Student: Which surface does this minibinder cover on its target, a thioesterase family protein?

The target sequence is: MPDAAPLRLLTTPIKPEWLDYNDHLNVAYYVLIFDMAGVALFDHLGMGEAYSRETGGSWVVLESHITYDREVMPSDVVTVETRLIDHDAKRLHLYHEIWTADGDSPSSTCEQMTMFFDLKARRSAPFPEHVAAAIDGIAGDHAALPRPARLGRSIGIRR

The 65-residue starting binder is: MKKLTFEQAVALRQEASRLLAEEREKHGPDADTEEIVYYALRQQELLKAMRAILAGETEVEFPDD

The predicted pose of the binder on its target:
Amino acid sequence: MPDAAPLRLLTTPIKPEWLDYNDHLNVAYYVLIFDMAGVALFDHLGMGEAYSRETGGSWVVLESHITYDREVMPSDVVTVETRLIDHDAKRLHLYHEIWTADGDSPSSTCEQMTMFFDLKARRSAPFPEHVAAAIDGIAGDHAALPRPARLGRSIGIRR
Amino acid sequence: MKKLTFEQAVALRQEASRLLAEEREKHGPDADTEEIVYYALRQQELLKAMRAILAGETEVEFPDD
């Protein structure tokens, strides 16, 4: 497969407004960048804002585990790489990485559980067929990728 | 309804996330109880508010909860 690579659906410069008084990227903006990558992913899957407004089908984040491994500098442009780790009829297990152009390792990672949600019924539901088909395609493409070293890592002091 | 600063939206989102985690611990990974639904949606709306504030909206209204 010529596209056996993580999805790269979000590239954004780091804006000065995103820095704290010490010129460090505030933790909340890491969360926000990962959220924007999720918005881009679900738009890519065919359930963006217009779909949600018309049908009531949406998605929610149930759980996130984030690491902060390398500093992101004020002038950086970052790309989020997204891997589909696993899925079922209504959930995606996702792994995102924030990369700088010159980085040799990710600056930050986010392992995430998301769920399809029917806003009208106010309960989870299976993905609609066109979304499920897109997910299956990505799952096939990503099955050949090496598992990320940080996947499933628990918090702890290493001795 | 109240108008939020970015810092207020961040704090409210963090609380919604904490409450969501507590409810998921009680009910398991597949549950969609009213509380889980409420806190998951609240978190997502607060993230949307944070994005809107960063895009230059000076006032973003949010329900008082």
């Amino acid at each position: 497969m010529p596209d056996a690579a993580p999805l790269r659906l979000l590239t954004t410069p780091i804006k000065p407004e995103w820095l704290d008084y010490n010129d460090h990227l505030n933790v909340a903006y890491y969360v926000l960048i990962f959220d924007m990558a999720g918005v881009a992913l679900f738009d890519h899957l065919g359930m963006g804002e217009a779909y949600s407004r018309e049908t009531g089908g949406s998605w929610v984040v149930l759980e996130s585990h984030i690491t902060y491994d390398r500093e992101v500098m004020p002038s950086d442009v970052v790309t989020v790489e997204t891997r589909l780790i696993d899925h079922d009829a209504k959930r995606l297990h996702l792994y995102h990485e924030i990369w700088t152009a010159d980085g040799d390792s990710p600056s930050s990672t986010c392992e995430q559980m998301t769920m399809f949600f029917d806003l009208k019924a106010r309960r989870s539901a299976p993905f609609p067929e066109h979304v499920a088909a897109a997910i299956d395609g990505i799952a096939g493409d990503h099955a050949a990728l090496p598992r990320p070293a940080r996947l499933g890592r628990s918090i702890g002091i290493r001795r | 309804m109240k108008k939020l600063t970015f810092e207020q939206a961040v704090a409210l989102r963090q609380e919604a996330s904490r409450l969501l985690a507590e409810e998921r611990e009680k009910h398991g990974p597949d549950a969609d109880t009213e509380e889980i639904v409420y806190y998951a949606l609240r978190q997502q709306e607060l993230l949307k508010a944070m994005r809107a504030i960063l895009a230059g909206e000076t006032e973003v209204e949010f329900p008082d909860d």

Tutor: Two binder helices and their connecting loop lie across a helical patch and the neighbouring strands of the target. The structures are computed, and every effect on binding is a judgement drawn from a prediction of the interface, with nothing measured.

Student: What does the binder edit Q44I do?

Tutor: Q44, in the second helix, rests against target V60. With isoleucine, predicted affinity is about the same, so the starting design remains the running best. I44 touches target V60 and L119, but the binder shifts, gaining a salt bridge to target D35 and losing those to E63 and R91. These changes may cancel out.

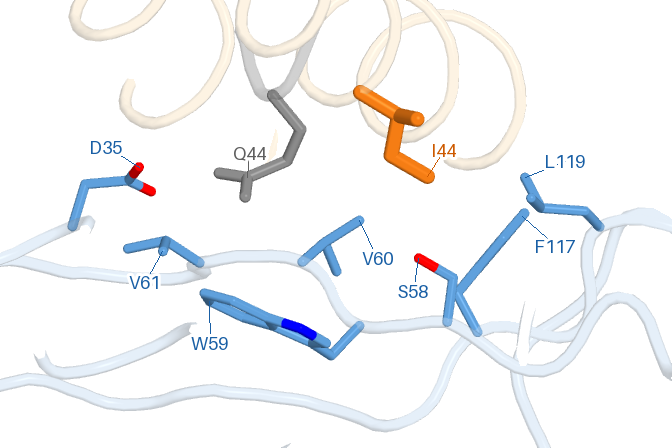
Q44I near target V60 and L119, with the old side chain gray, the new one orange and target residues blue. Throughout, dashed lines are the polar contacts of just the one model drawn; the text goes by what most predictions agree on, which may be fewer bonds.

Student: What about F6Y/P29L/L41I?

Tutor: F6, in the first helix, meets target A28, Y29 and L32. Loop residue P29 grazes target R91 and M115, and L41, in the second helix, lies against target F117 and L119. This candidate underperforms in silico and is dropped. No reliable pose emerges, so contacts cannot tell us which edit is responsible.

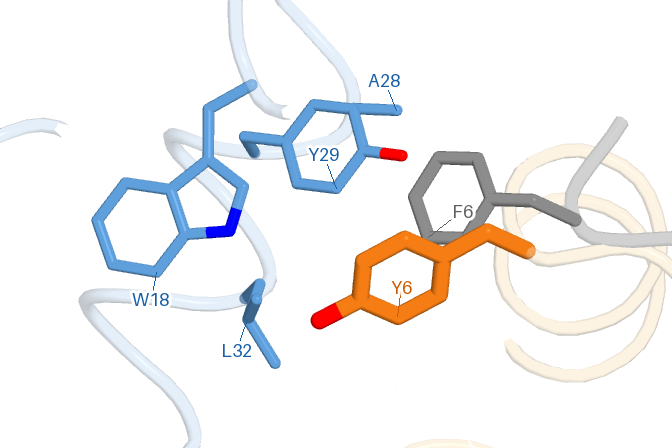
F6Y beside target A28, Y29 and L32.

Student: And R51V?

Tutor: R51, in the second helix, leans on target L32 and forms a salt bridge with D35. Computed binding goes down sharply, so arginine stays. The variant cannot be placed with confidence, but a short, uncharged valine presumably supplies neither the reach nor the charge pairing.

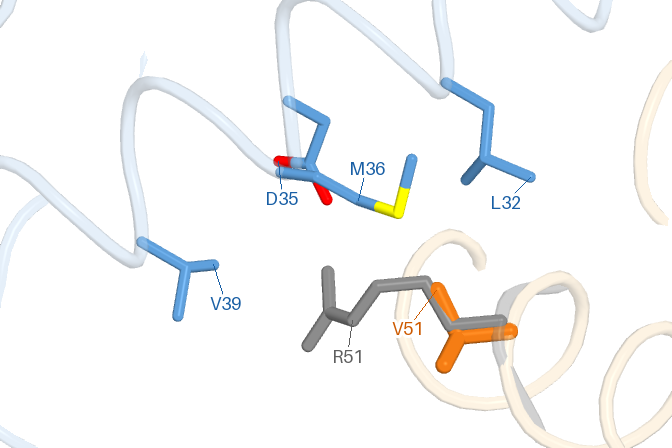
R51V laid onto the earlier pose, near target L32, D35, M36 and V39.

Student: How does Q44K fare?

Tutor: It replaces the glutamine resting on target V60. Predicted affinity rises greatly, making this the running best. K44 lies along target W59 and hydrogen-bonds to its backbone. Elsewhere, binder R13 meets target V31, and binder R24 bonds to the backbone of target L62. Lysine probably suits this strand because its flexible carbon chain can pack while its amino group donates a hydrogen bond to a backbone carbonyl.

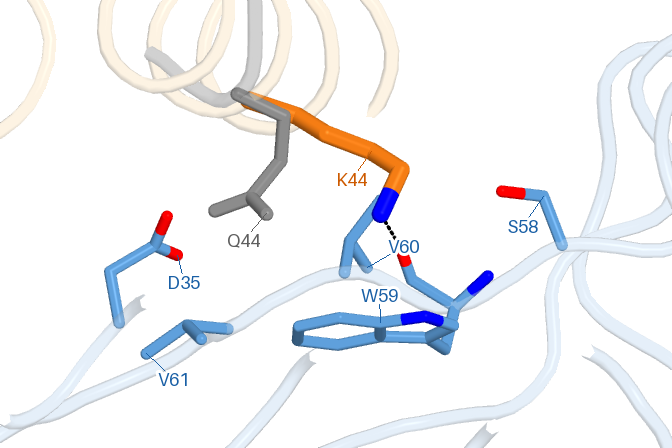
Q44K among target S58, W59, V60 and V61.

Student: What happens with V10A/D30E/Q43F?

Tutor: V10, in the first helix, touches target A28; D30, in the loop, pairs with target R91; and Q43, in the second helix, bonds to the backbone of target V61. The result is a large predicted loss, and none of the edits is kept. There is no dependable pose. Phenylalanine cannot make glutamine's side-chain hydrogen bond, which may matter, but that edit is not isolated.

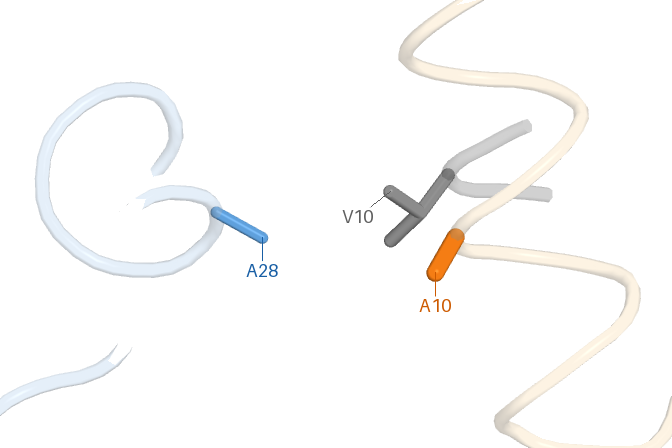
V10A laid onto the earlier pose, beside target A28.

Student: What does L54A do?

Tutor: L54, late in the second helix, sits against target W18, Y29 and L32. Alanine outperforms it in silico and joins K44 in the running best. A54 only brushes those residues and target K15, so added contact does not explain the gain. Leucine may simply fit this spot awkwardly.

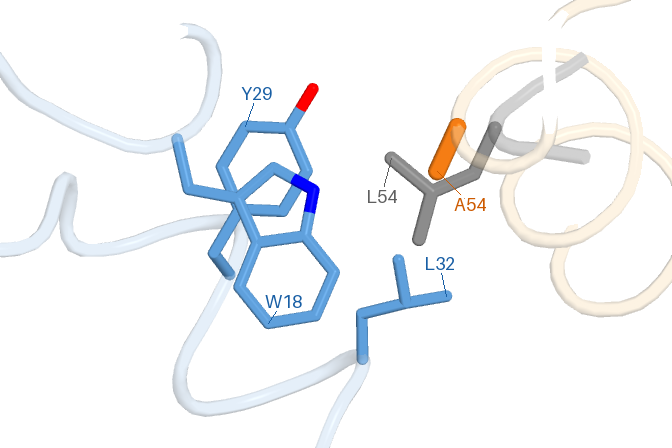
L54A facing target W18, Y29 and L32.

Student: How about Y38H/A54D/F62V?

Tutor: Y38, in the second helix, skims target R122, A54 has just those light contacts, and F62 has no consistent partner on the target. Computed binding goes up, and all three edits enter the running best. H38 still skims target R122, and V62 remains unengaged. D54 forms a salt bridge with target K15, hydrogen-bonds to W18 and nestles against W18 and L32. That makes aspartate a plausible contributor, though the gain belongs to the three edits together.

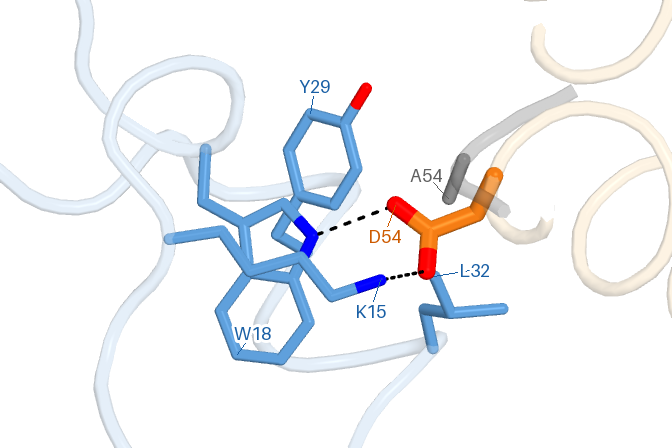
A54D with target K15, W18, Y29 and L32.

Student: What is the prediction for D54Y?

Tutor: D54 holds those polar links to target K15 and W18. Tyrosine is predicted to weaken binding greatly, so aspartate stays. Y54 hydrogen-bonds to target T12, makes a backbone hydrogen bond with K15, and touches K15, W18, L32 and M36. This broader contact apparently cannot offset the lost charge pairing and W18 bond, or the cost of fitting a bulky ring.

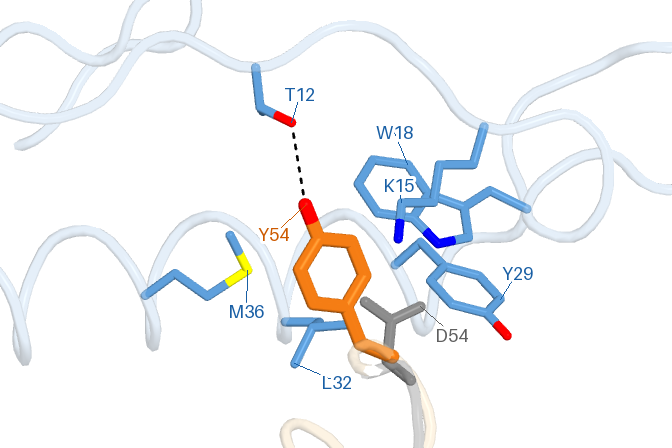
D54Y amid target T12, K15, W18, L32 and M36.

Student: And R24G/L41M/R51K?

Tutor: R24, in the first helix, engages target L62 and pairs with E63. L41 touches target F117 and L119, while R51 now spans target L32, M36 and V39 and pairs with D35. Predicted affinity falls steeply, and the candidate is set aside. In a shifted pose, G24 has no stable contact, M41 keeps only target L119, and K51 hardly reaches target V39. Lost salt bridges and packing could both contribute, as could glycine's tendency to loosen helices.

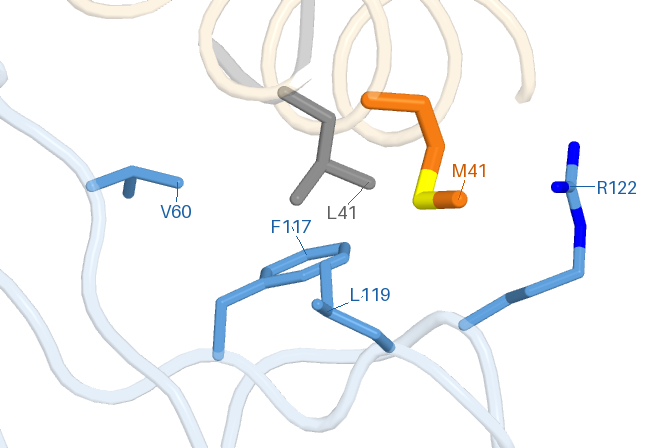
L41M near target V60, F117, L119 and R122.

Student: Where does F6L/H38F/K44R land?

Tutor: In the running best, F6 rests on target Y29, H38 grazes target R122, and K44 bonds to the backbone of target W59. The candidate underperforms in silico by a wide margin and is dropped. L6 still meets target Y29, F38 has no lasting contact, and R44 instead bonds to target S58 and touches V60 and L119. Losing the W59 bond may hurt despite the conserved charge, but the other edits could too.

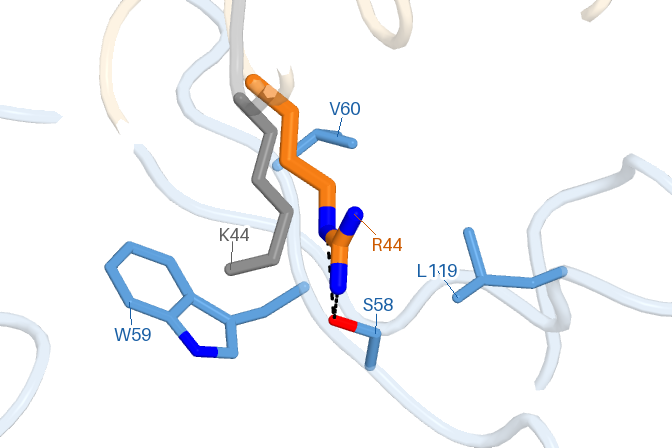
K44R alongside target S58, W59, V60 and L119.

Student: What comes of L20S?

Tutor: L20, in the first helix, lies against target L62. The edit brings a large predicted loss, so leucine is retained. S20 scarcely reaches that partner, and binder R24 loses its hydrogen bond and salt bridge to target L62 and E63, although new contacts form elsewhere. The leucine pair probably provides a hydrophobic support that a small, polar serine cannot.

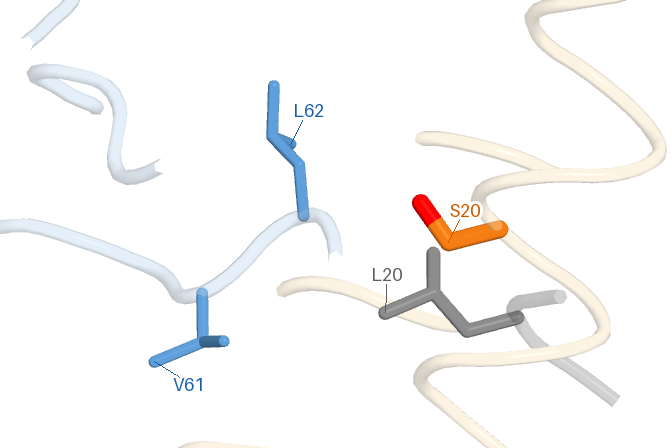
L20S opposite target V61 and L62.

Student: How does K44L compare?

Tutor: K44 packs and hydrogen-bonds at target W59. With leucine, computed binding goes down a long way, and the running best stands. L44 touches target L119 instead, while binder L41 loses that contact and binder R24 loses its backbone bond to target L62. This suggests that hydrophobic packing cannot substitute for lysine's polar tip.

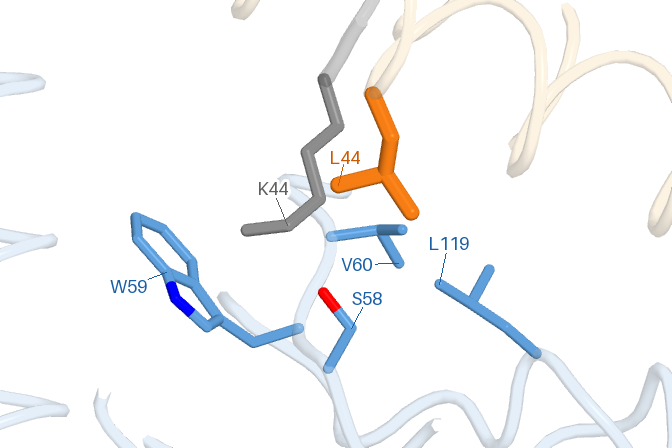
K44L near target W59, V60 and L119.

Student: What about F6V?

Tutor: F6 sets its ring against target Y29. Predicted affinity falls sharply, so phenylalanine stays. V6 makes only glancing contact there, and binder V37 and A40 lose their respective contacts with target R122 and F117. Valine is probably too short to support this end of the interface.

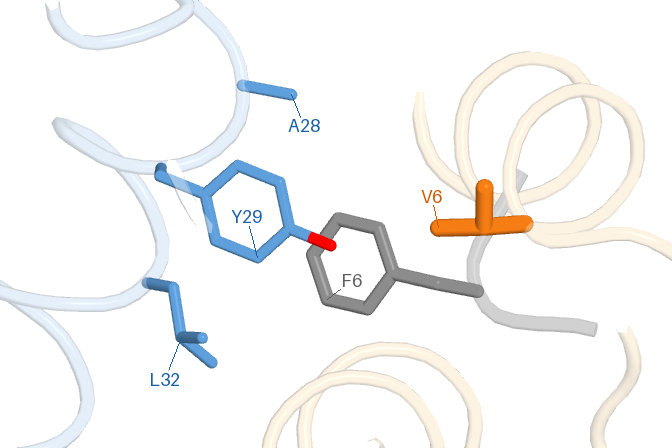
F6V facing target A28, Y29 and L32.

Student: What does D54P do?

Tutor: It removes the aspartate that engages target K15, W18 and L32. The edit is predicted to weaken binding and is not kept. P54 has no persistent target contact, and binder R51 loses touch with target V39. Proline lacks the acidic group and may also disturb the helix.

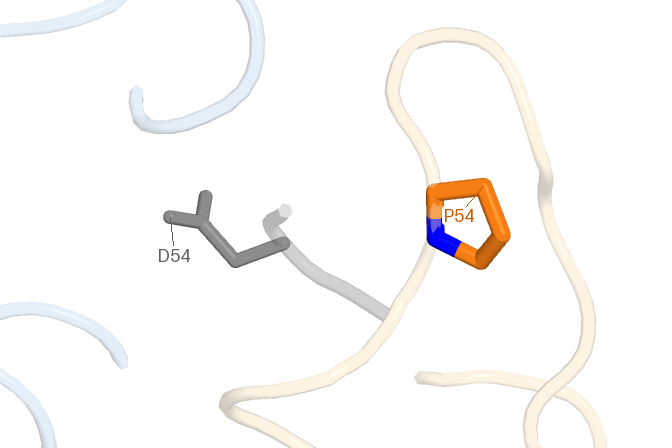
D54P with the old binder laid onto the new pose and no target residue close enough to be drawn.

Student: And F6M?

Tutor: Again the edit replaces the ring lying on target Y29. Computed binding is essentially unchanged, and the running best keeps F6. M6 preserves the Y29 contact, and binder M50 picks up target L32. Set beside valine, this suggests that hydrophobic reach matters more here than aromaticity.

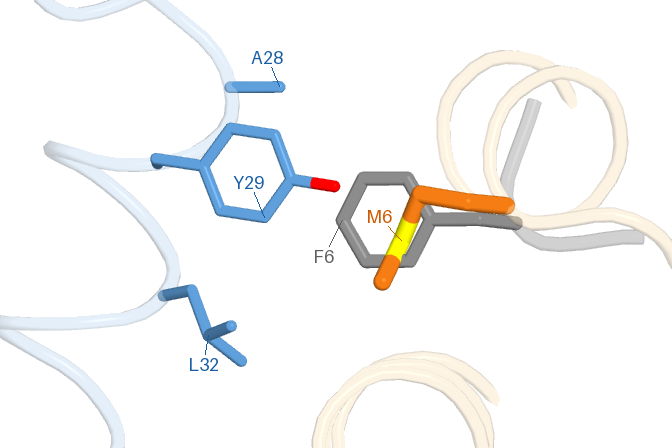
F6M beside target A28, Y29 and L32.

Student: How does K44V turn out?

Tutor: K44 runs along target W59 and bonds to its backbone. Valine gives a predicted loss, so lysine remains. V44 touches target L119, the binder shifts, and binder R24 loses its polar links to target L62 and E63. As with leucine, the missing side-chain hydrogen bond is a likely cause, though the contacts do not clearly explain why valine costs less.

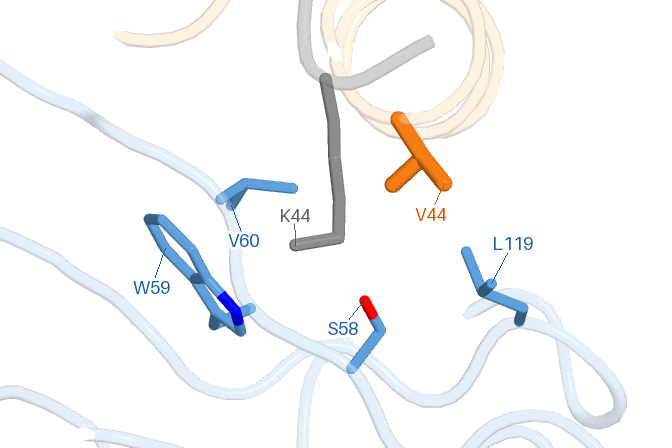
K44V with target S58, W59, V60 and L119.

Student: What happens with K48R?

Tutor: K48, in the second helix, forms a salt bridge with target E49. Predicted affinity holds about level, and the edit is not adopted. R48 makes no consistent target contact, so that bridge probably contributes little, as is common for charge pairs exposed to water.

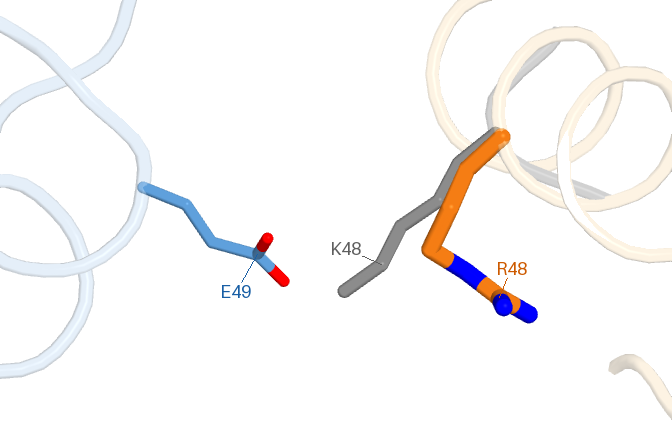
K48R near target E49.

Student: What about D54E?

Tutor: D54 pairs with target K15, bonds to W18 and touches L32. The candidate performs about equally in silico, leaving aspartate in place. E54 preserves all those interactions and also lies against target K15. The acidic group seems to matter more than the exact length of its side chain.

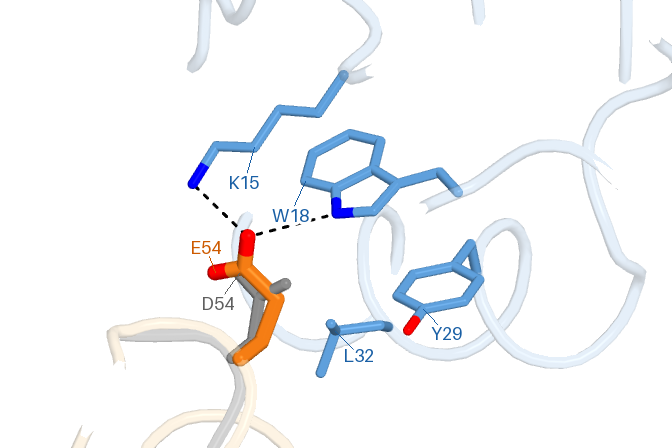
D54E among target K15, W18, Y29 and L32.

Student: Which design is best overall?

Tutor: The one carrying Y38H/Q44K/L54D/F62V relative to the start. Its predicted binding is far stronger than the starting design's, and its interface is modelled with confidence.

Its sequence is: MKKLTFEQAVALRQEASRLLAEEREKHGPDADTEEIVHYALRQKELLKAMRAIDAGETEVEVPDD

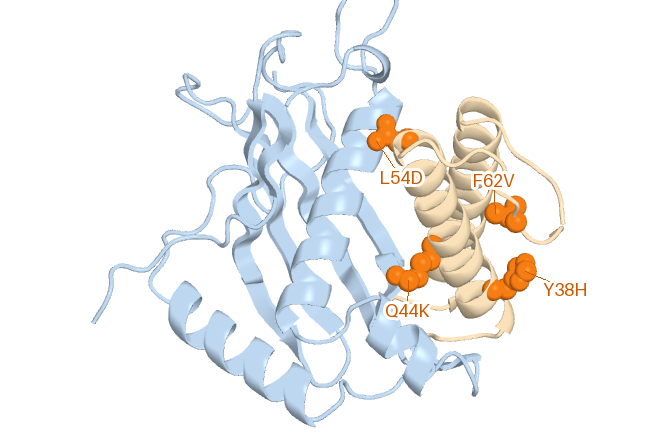
The whole final complex, with the target pale blue, the binder pale orange and side chains that differ from the start as orange spheres.

Student: So what does this target want from a binder?

Tutor: Along the target's strands, the predictions favor lysine at binder position 44, bonding to the backbone of target W59, and leucine at 20, covering target L62. At the helical patch, they favor arginine at 51 opposite target D35, either aspartate or glutamate at 54 beside target K15 and W18, and phenylalanine or methionine at 6 against target Y29.

The modelled interface also uses binder R24 and D30 for salt bridges, Q43 for a hydrogen bond to the target backbone, and V10 and L41 for packing. These change only in combinations, so their individual importance is uncertain. Binder position 48 accepts either lysine or arginine.

The predictions argue against trading binder K44 for a purely hydrophobic residue, putting valine at 6 or 51, shrinking L20 to serine, or placing tyrosine or proline at 54. They favor side chains with enough reach for the hydrophobic patches and the right polar group for each partner, over those that merely touch more of the target.